Side-chain edits in a nanobody against RusA

The target is crossover junction endodeoxyribonuclease RusA.

Target sequence: MVKIILDAEIPLSPPSVNTYWRANGNRRFITPKGVKFKKDMGYWVKPVMSDKRLKCELTLHFATKRKADIDNFTKAIFDSLVQNGLCVDDEQFDELHIKRGEVIKGGLIKIRVIEI

Starting nanobody, numbered sequentially along the chain: EVQVVESGGGLVQPGGSLRLSCAASGFSSGYVIRTMAWYRQAPGNQHERVAIINYNGITDYRDSVKGRFTISRDNAKNTGYLQMNSLKSEDTAVYYCATYIRSLYTDSSGYDYWGQGTQVTVSS

Here is the predicted structure of the unmutated complex.
Amino acid sequence: MVKIILDAEIPLSPPSVNTYWRANGNRRFITPKGVKFKKDMGYWVKPVMSDKRLKCELTLHFATKRKADIDNFTKAIFDSLVQNGLCVDDEQFDELHIKRGEVIKGGLIKIRVIEI
Amino acid sequence: EVQVVESGGGLVQPGGSLRLSCAASGFSSGYVIRTMAWYRQAPGNQHERVAIINYNGITDYRDSVKGRFTISRDNAKNTGYLQMNSLKSEDTAVYYCATYIRSLYTDSSGYDYWGQGTQVTVSS
């Protein structure tokens, strides 16, 4: 029996890993754009603090037609879910199904997270 | 050597209160406690998560303790607390502090550390 802990169409443009984090020495820090994304994502995340194994289904709808590697956006999304308390750690994700959707003005993240 | 030490358990009458403490030490300043959680186990039962708190102060509680238990943490002291009020006989268990400690380095990893447990007994 599957349990869905997040099922949403989130009207946000996901940041790339290089937009979300910036390195300083051997440590990394969330950028101001990253902090805003994390905060905005929190509106959509119920803080259930799942400790189960997880499957994530993603459709990324970018705001413009650009060549972008879709896997560059998963870490920021996962970090924002963890920081907002959907789950304990992003190591919990065993499966990721990701695809590119049509361009949508303002961007859209279609996301479904399932306990497996 | 990482150590997680619980304290504050004991014997209390129904309706009473206890405050559990969980102190974590022995890890370098490049590491943080991402989450602190309290689990409990009564004889013959599996461990059950009672409460959890993440670094940002977001919490989740088992339904049977909502409104009676409050988890908190002091990030500067690497210490967590479980305030247990309106205790009932079904709260009798060994309570374990579990910490998930994560590196802040760019090639980060995470580790679980558990305390030895502290007995809580609610008896009239």
């Amino acid at each position: 029996m599957v349990k869905i802990i997040l099922d949403a169409e989130i009207p946000l443009s996901p940041p790339s890993v290089n937009t979300y984090w910036r390195a300083n020495g051997n440590r990394r820090f969330i950028t101001p754009k990253g902090v805003k994304f994390k905060k905005d994502m929190g509106y959509w995340v119920k803080p259930v603090m799942s400790d189960k194994r997880l499957k994530c289904e993603l459709t990324l709808h970018f705001a413009t037609k650009r060549k972008a590697d879709i896997d560059n956006f998963t870490k920021a999304i996962f970090d924002s879910l963890v920081q907002n308390g959907l789950c304990v750690d992003d190591e919990q994700f065993d499966e990721l199904h990701i695809k590119r959707g049509e361009v949508i003005k303002g961007g859209l993240i279609k996301i479904r997270v399932i306990e497996i | 050597e990482v150590q997680v030490v619980e304290s504050g358990g004991g014997l209390v009458q129904p309706g009473g209160s206890l405050r559990l403490s969980c102190a974590a030490s022995g890890f370098s300043s490049g590491y943080v406690i991402r989450t602190m959680a309290w689990y409990r186990q009564a004889p013959g039962n599996q461990h059950e998560r009672v409460a959890i708190i993440n670094y940002n102060g977001i919490t989740d509680y088992r339904d049977s303790v909502k409104g009676r238990f409050t988890i908190s943490r002091d990030n500067a002291k690497n210490t967590g607390y479980l305030q247990m009020n309106s205790l009932k006989s079904e709260d009798t268990a060994v309570y374990y502090c579990a910490t998930y400690i994560r590196s802040l380095y760019t090639d980060s990893s995470g580790y679980d550390y558990w305390g030895q447990g502290t007995q809580v007994t609610v008896s009239s």

All structures and binding outcomes here are computed, not measured.

What do I58V and D60G, both in the binder's CDR2, do to the starting design, our first baseline?

Prediction: The effect is negative. Binder Ile58 rests against target Pro47 and Asn84, and binder Asp60 against target Val48 and Met49. Smaller side chains may give up that packing, but the variant cannot be placed reliably, and neither edit is isolated.

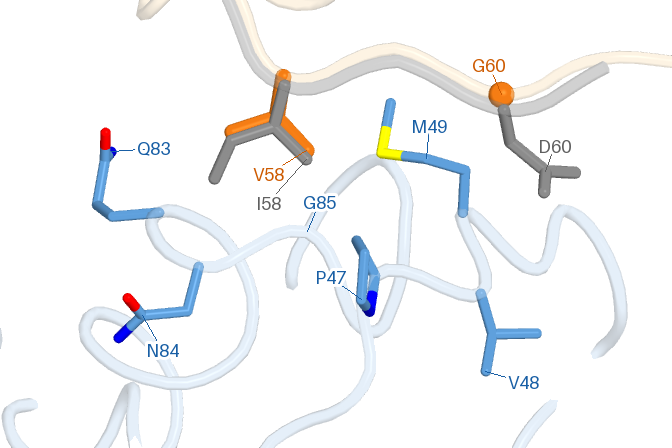
I58V and D60G near target Pro47, Val48, Met49 and Asn84, with old side chains gray, new ones orange and target residues blue. These views use one predicted model apiece and draw its polar contacts as dashes; the text counts only contacts that most of the models share.

How does the CDR2 edit I53Y fare?

Prediction: It gives a poorer predicted binder. Binder Ile53 only grazes target Met49, and the variant's placement is uncertain, so contacts explain little. The larger ring might disturb the loop.

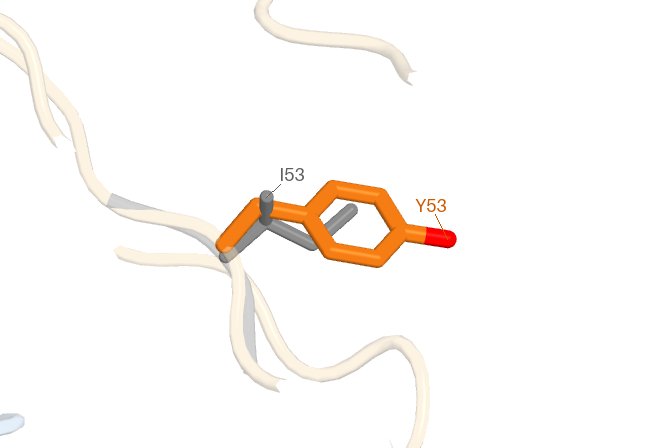
I53Y, with no target residue close enough to draw.

What happens when D60N removes a charge from CDR2?

Prediction: The effect is positive, and this variant becomes the baseline. Binder Asn60 keeps the packing against target Val48 and Met49 and adds hydrogen bonds to the backbone of Pro47 and Val48, although binder Asn54 loses touch with Met49. An amide can donate hydrogen bonds to backbone carbonyls, which a charged aspartate cannot, and this probably explains the gain.

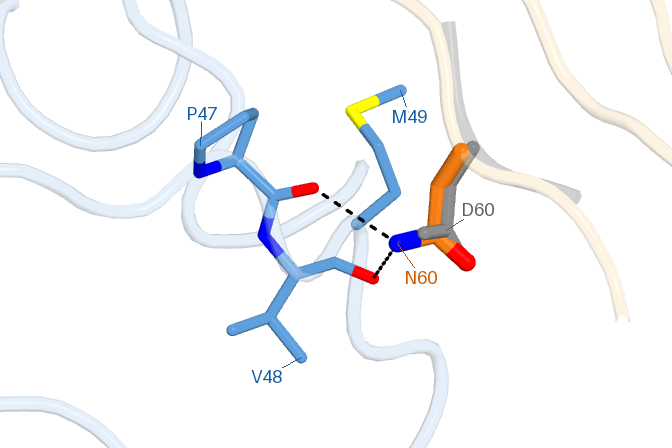
D60N beside target Pro47, Val48 and Met49.

What follows from N60Y in CDR2 with Y100R and R102K in CDR3?

Prediction: The result is a poorer predicted binder. Binder Tyr60 still packs but lacks the asparagine's hydrogen bonds. Binder Arg100 forms a salt bridge to target Asp89 in place of a hydrogen bond, while binder Arg34 loses its bridge there. Binder Lys102 reaches target Asp89 but no longer Asp90. Any of these losses could matter.

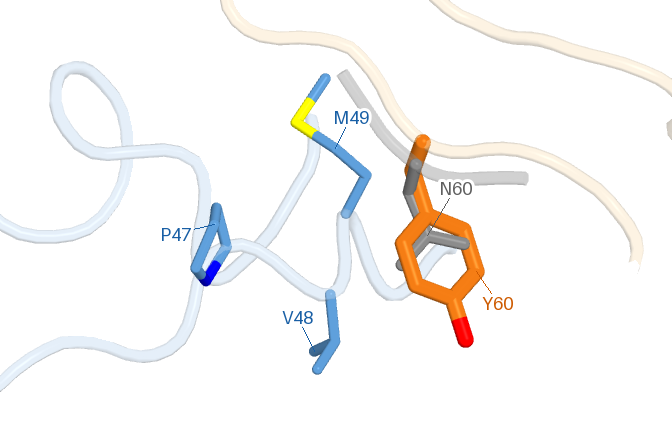
N60Y beside target Pro47, Val48 and Met49.

How about G30D in CDR1 with N56L and I58Q in CDR2?

Prediction: The effect is strongly negative. Binder Leu56 merely leans on target Gln83, where asparagine made hydrogen bonds. Binder Gln58 trades packing for a bond to the target's Asn84 backbone, and position 30 loses a faint contact with target Arg27. Binder Asn54 and Asn60 also lose backbone bonds, which gains elsewhere apparently fail to offset.

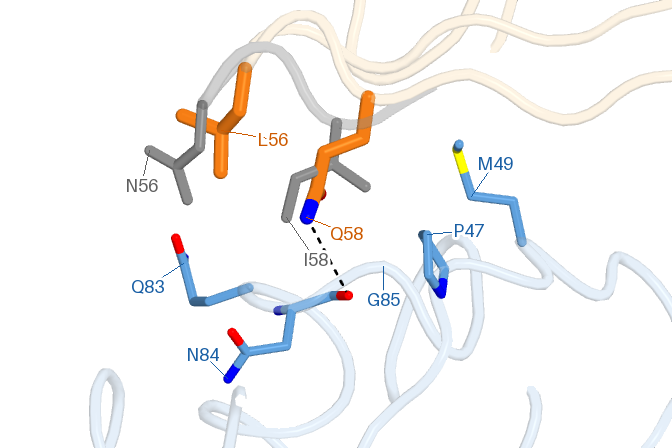
I58Q and N56L near target Pro47, Gln83 and Asn84.

What do T35Q in CDR1 and L104F in CDR3 change?

Prediction: The effect is about neutral, and the baseline stays. Both original residues touch the target lightly. Binder Gln35 now hydrogen-bonds to the target's Gln83 backbone and meets Gly85, while binder Phe104 lies against target Lys39. The nanobody sits differently, so these contacts are not simply additions to the old interface.

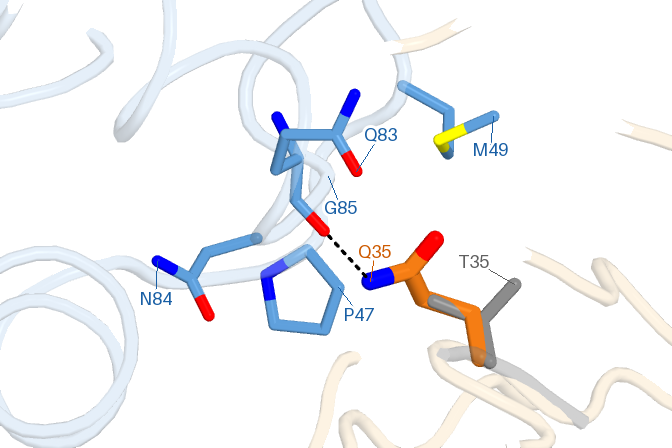
T35Q near target Gln83 and Gly85, with the old binder laid onto the new pose.

What does L104P do in CDR3?

Prediction: It makes a poorer predicted binder. Binder Leu104 brushes target Arg27 and Arg28, whereas proline holds no lasting contact. Binder Asn60 also loses its bond to the target's Val48 backbone, suggesting an effect beyond the edited loop.

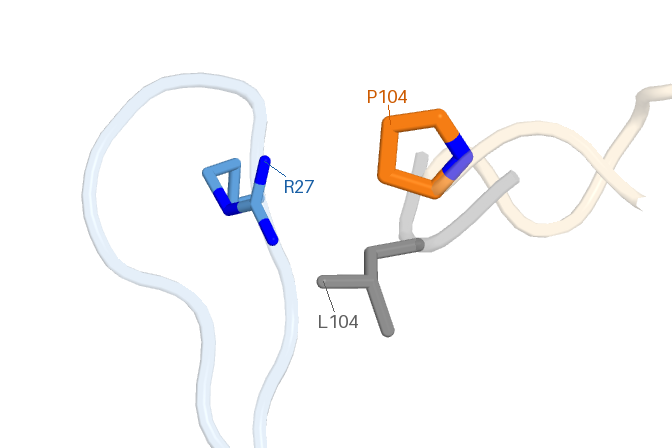
L104P near target Arg27.

How does S29Y in CDR1 fare with R102D and L104I in CDR3?

Prediction: The effect is strongly negative. No dependable complex emerges. Binder Ser29 and Leu104 had only marginal contacts, but Arg102 formed salt bridges with target Asp89 and Asp90. Placing an acid opposite those acids is a plausible cause, though this trial does not isolate it.

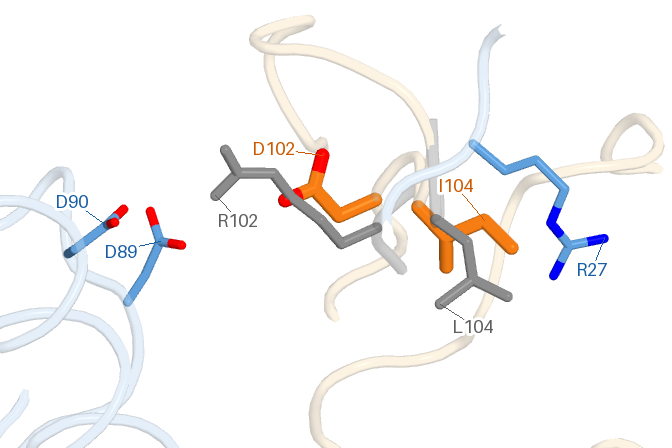
R102D and L104I near target Arg27, Asp89 and Asp90.

What comes of N54F in CDR2 with Y105L and T106K in CDR3?

Prediction: This is a far poorer predicted binder. In the baseline, binder Asn54 bonds to the target's Gln83 backbone, while binder Tyr105 lies against target Asn26 and Arg27, and binder Thr106 pairs backbones with Asn26. The variant has no reliable placement, so the damage cannot be apportioned.

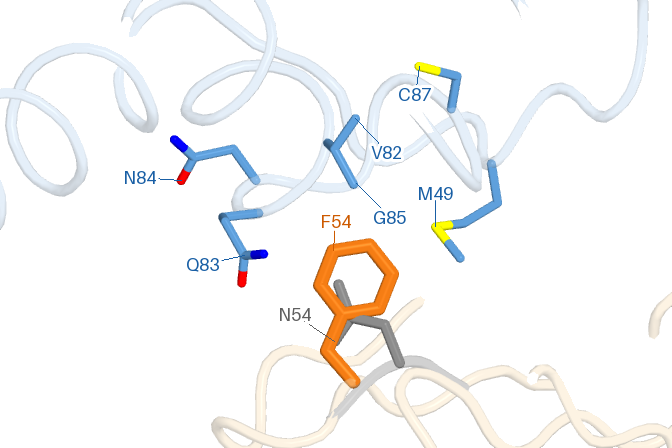
N54F near target Met49, Gln83 and Gly85.

And what does N54Y do on its own?

Prediction: Its effect is strongly negative. Binder Asn54 loses the small amide that suits its bond to the target's Gln83 backbone. The complex is uncertain, but a ring may simply not fit here, which would also agree with the phenylalanine trial.

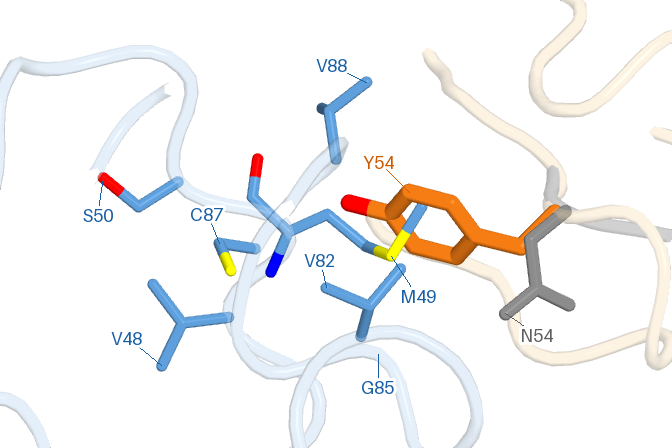
N54Y near target Met49, Val82 and Gly85, with the variant laid onto the earlier pose.

What happens with I52Y and N60L in CDR2?

Prediction: They yield a far poorer predicted binder. Binder Ile52 normally sits against target Met49, where tyrosine might crowd, and leucine cannot make the side-chain hydrogen bonds of binder Asn60. Without a trustworthy pose, both explanations remain tentative.

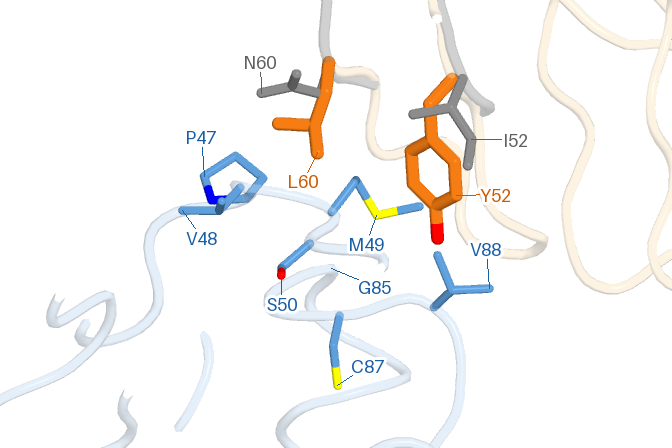
N60L and I52Y near target Pro47, Val48 and Met49, with the variant laid onto the earlier pose.

What if CDR3 carries both L104P and S109P?

Prediction: The effect is positive, and both edits join the baseline. Binder Pro104 only skims target Arg28, and position 109 has no stable contact before or after. However, binder Tyr105 gains a backbone-to-backbone bond with target Arg28 and packing against Phe29. Since L104P alone was unfavorable, adding S109P makes the difference, perhaps by shaping the loop together with Pro104.

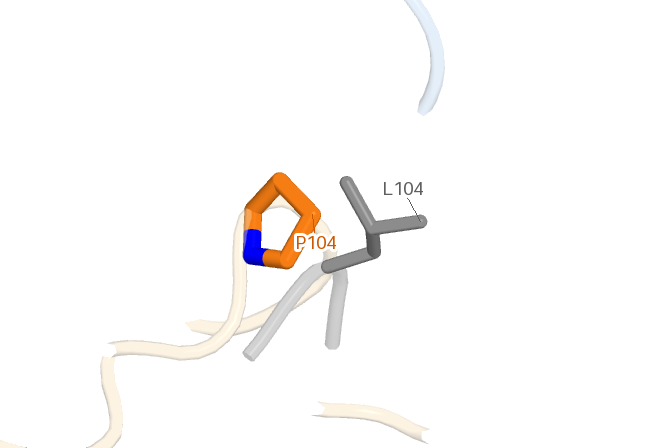
L104P, with no target residue near enough to draw.

How does Y105F, which removes a hydroxyl from CDR3, fare?

Prediction: It is a poorer predicted binder. Binder Phe105 rests on target Arg28, losing the backbone bond there and the packing against Arg27 and Phe29. That bond does not use the hydroxyl, so the hydroxyl may help indirectly by positioning the residue.

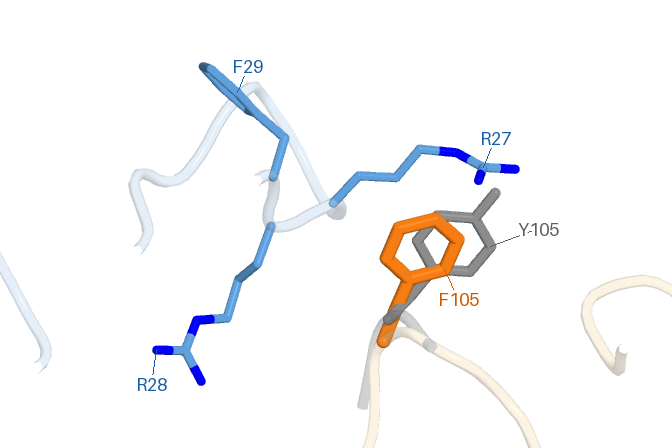
Y105F beside target Arg27, Arg28 and Phe29.

What do N60D in CDR2 and D107L in CDR3 do together?

Prediction: The effect is strongly negative. Binder Asp60 leaves target Pro47, Val48 and Met49 for a salt bridge with Lys46. Binder position 107 exchanges salt bridges to target Arg28 and Lys75 for packing against Trp21, Arg28 and Ile30. Aspartate was already the weaker predicted choice at 60, and the lost charge pairs may add to the cost.

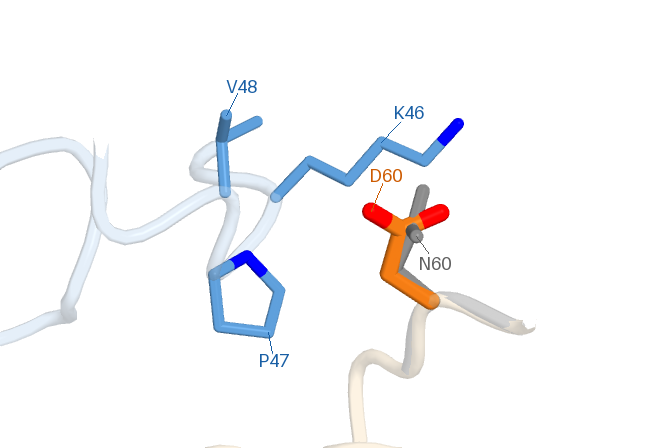
N60D near target Lys46, Pro47 and Val48, with the old binder laid onto the new pose.

How about G30E in CDR1 with Y105W and T106S in CDR3?

Prediction: The combined effect is negative. Binder Trp105 still meets target Arg27 but loses Phe29 and the Arg28 backbone bond. Binder positions 30 and 106 had little contact to lose, which points tentatively to the larger ring.

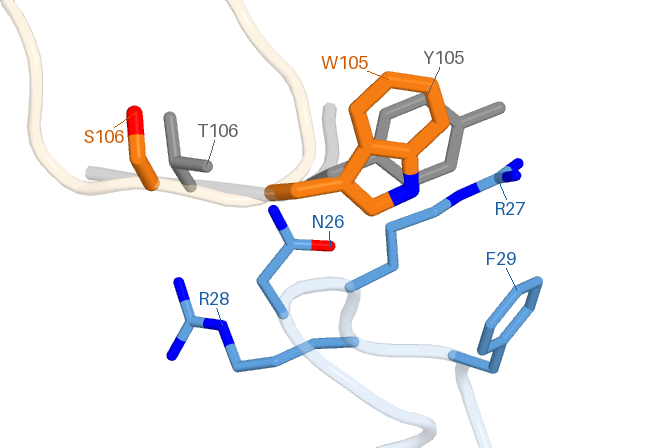
Y105W and T106S beside target Asn26, Arg27, Arg28 and Phe29.

What results from R34N in CDR1 with Y100R and R102K in CDR3?

Prediction: This is a better predicted binder and becomes the baseline. Binder position 34 gives up target Val82 and Asp89 for a bond to the Val88 backbone. Binder Arg100 replaces tyrosine's hydrogen bond with salt bridges to target Asp89 and Glu91, and binder Lys102 keeps those to Asp89 and Asp90. Removing Arg34 may ease crowding of positive charges, but the earlier trial with Y100R and R102K also differed at positions 60, 104 and 109.

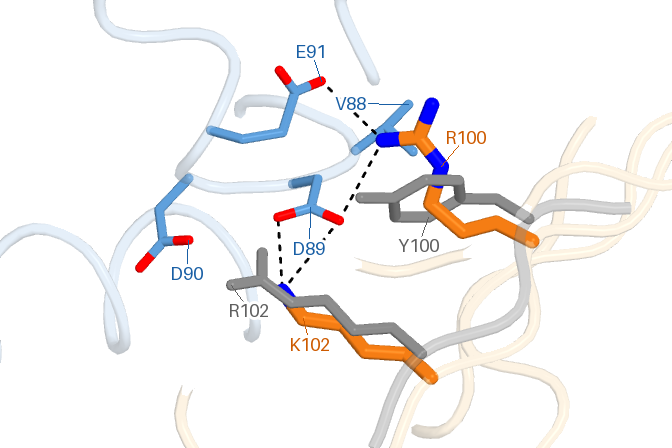
R102K and Y100R beside target Asp89, Asp90 and Glu91.

What does I52K do in CDR2?

Prediction: Its effect is strongly negative. Binder Lys52 keeps contact with target Met49 and adds Val88 and a salt bridge to Asp51, while binder Asn60 slips off target Val48. These contacts do not explain so large a drop, though partly burying a charge may be costly.

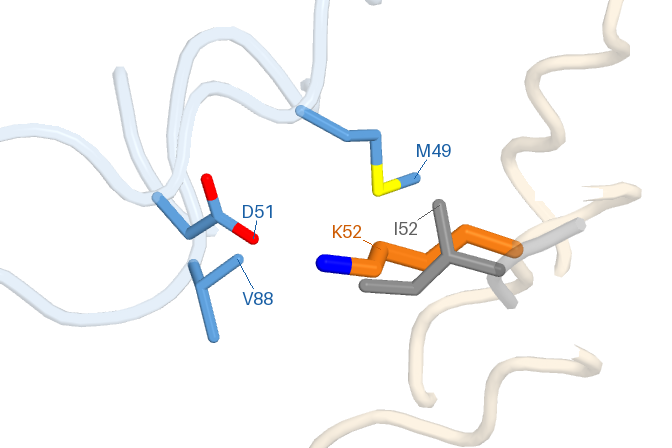
I52K beside target Met49, Asp51 and Val88.

The best design carries R34N, D60N, Y100R, R102K, L104P and S109P. It is a far better predicted binder than the start, with a confidently modelled interface.

Final sequence: EVQVVESGGGLVQPGGSLRLSCAASGFSSGYVINTMAWYRQAPGNQHERVAIINYNGITNYRDSVKGRFTISRDNAKNTGYLQMNSLKSEDTAVYYCATRIKSPYTDSPGYDYWGQGTQVTVSS

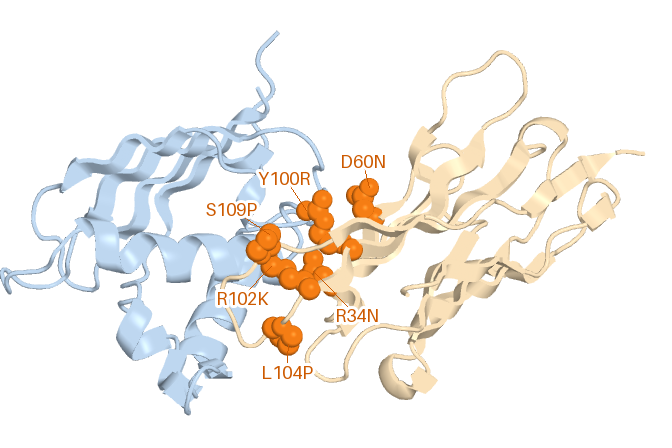
The final complex, with the target pale blue, the binder pale orange and side chains that differ from the start as orange spheres.

Against this target, the predictions favor small amides facing exposed backbone: binder Asn54 and Asn56 at target Gln83, Asn60 at target Pro47, and Asn34 at target Val88. Beside them, binder Ile52 and Ile58 supply compact hydrophobic packing against target Met49 and Pro47. Binder Tyr105 is the preferred ring along the target strand from Arg27 to Phe29, apparently helped by prolines at both 104 and 109.

They also favor matched charges. Binder Arg100 and Lys102 face target Asp89, Asp90 and Glu91, and binder Asp107 faces target Arg28 and Lys75. The unedited framework residues Arg49 and Tyr39 engage target Asp51.

The predictions disfavor bulky rings at binder positions 53 and 54, lysine at 52, aspartate at 60 and, judging from combined edits, an acid at 102 or loss of the acid at 107.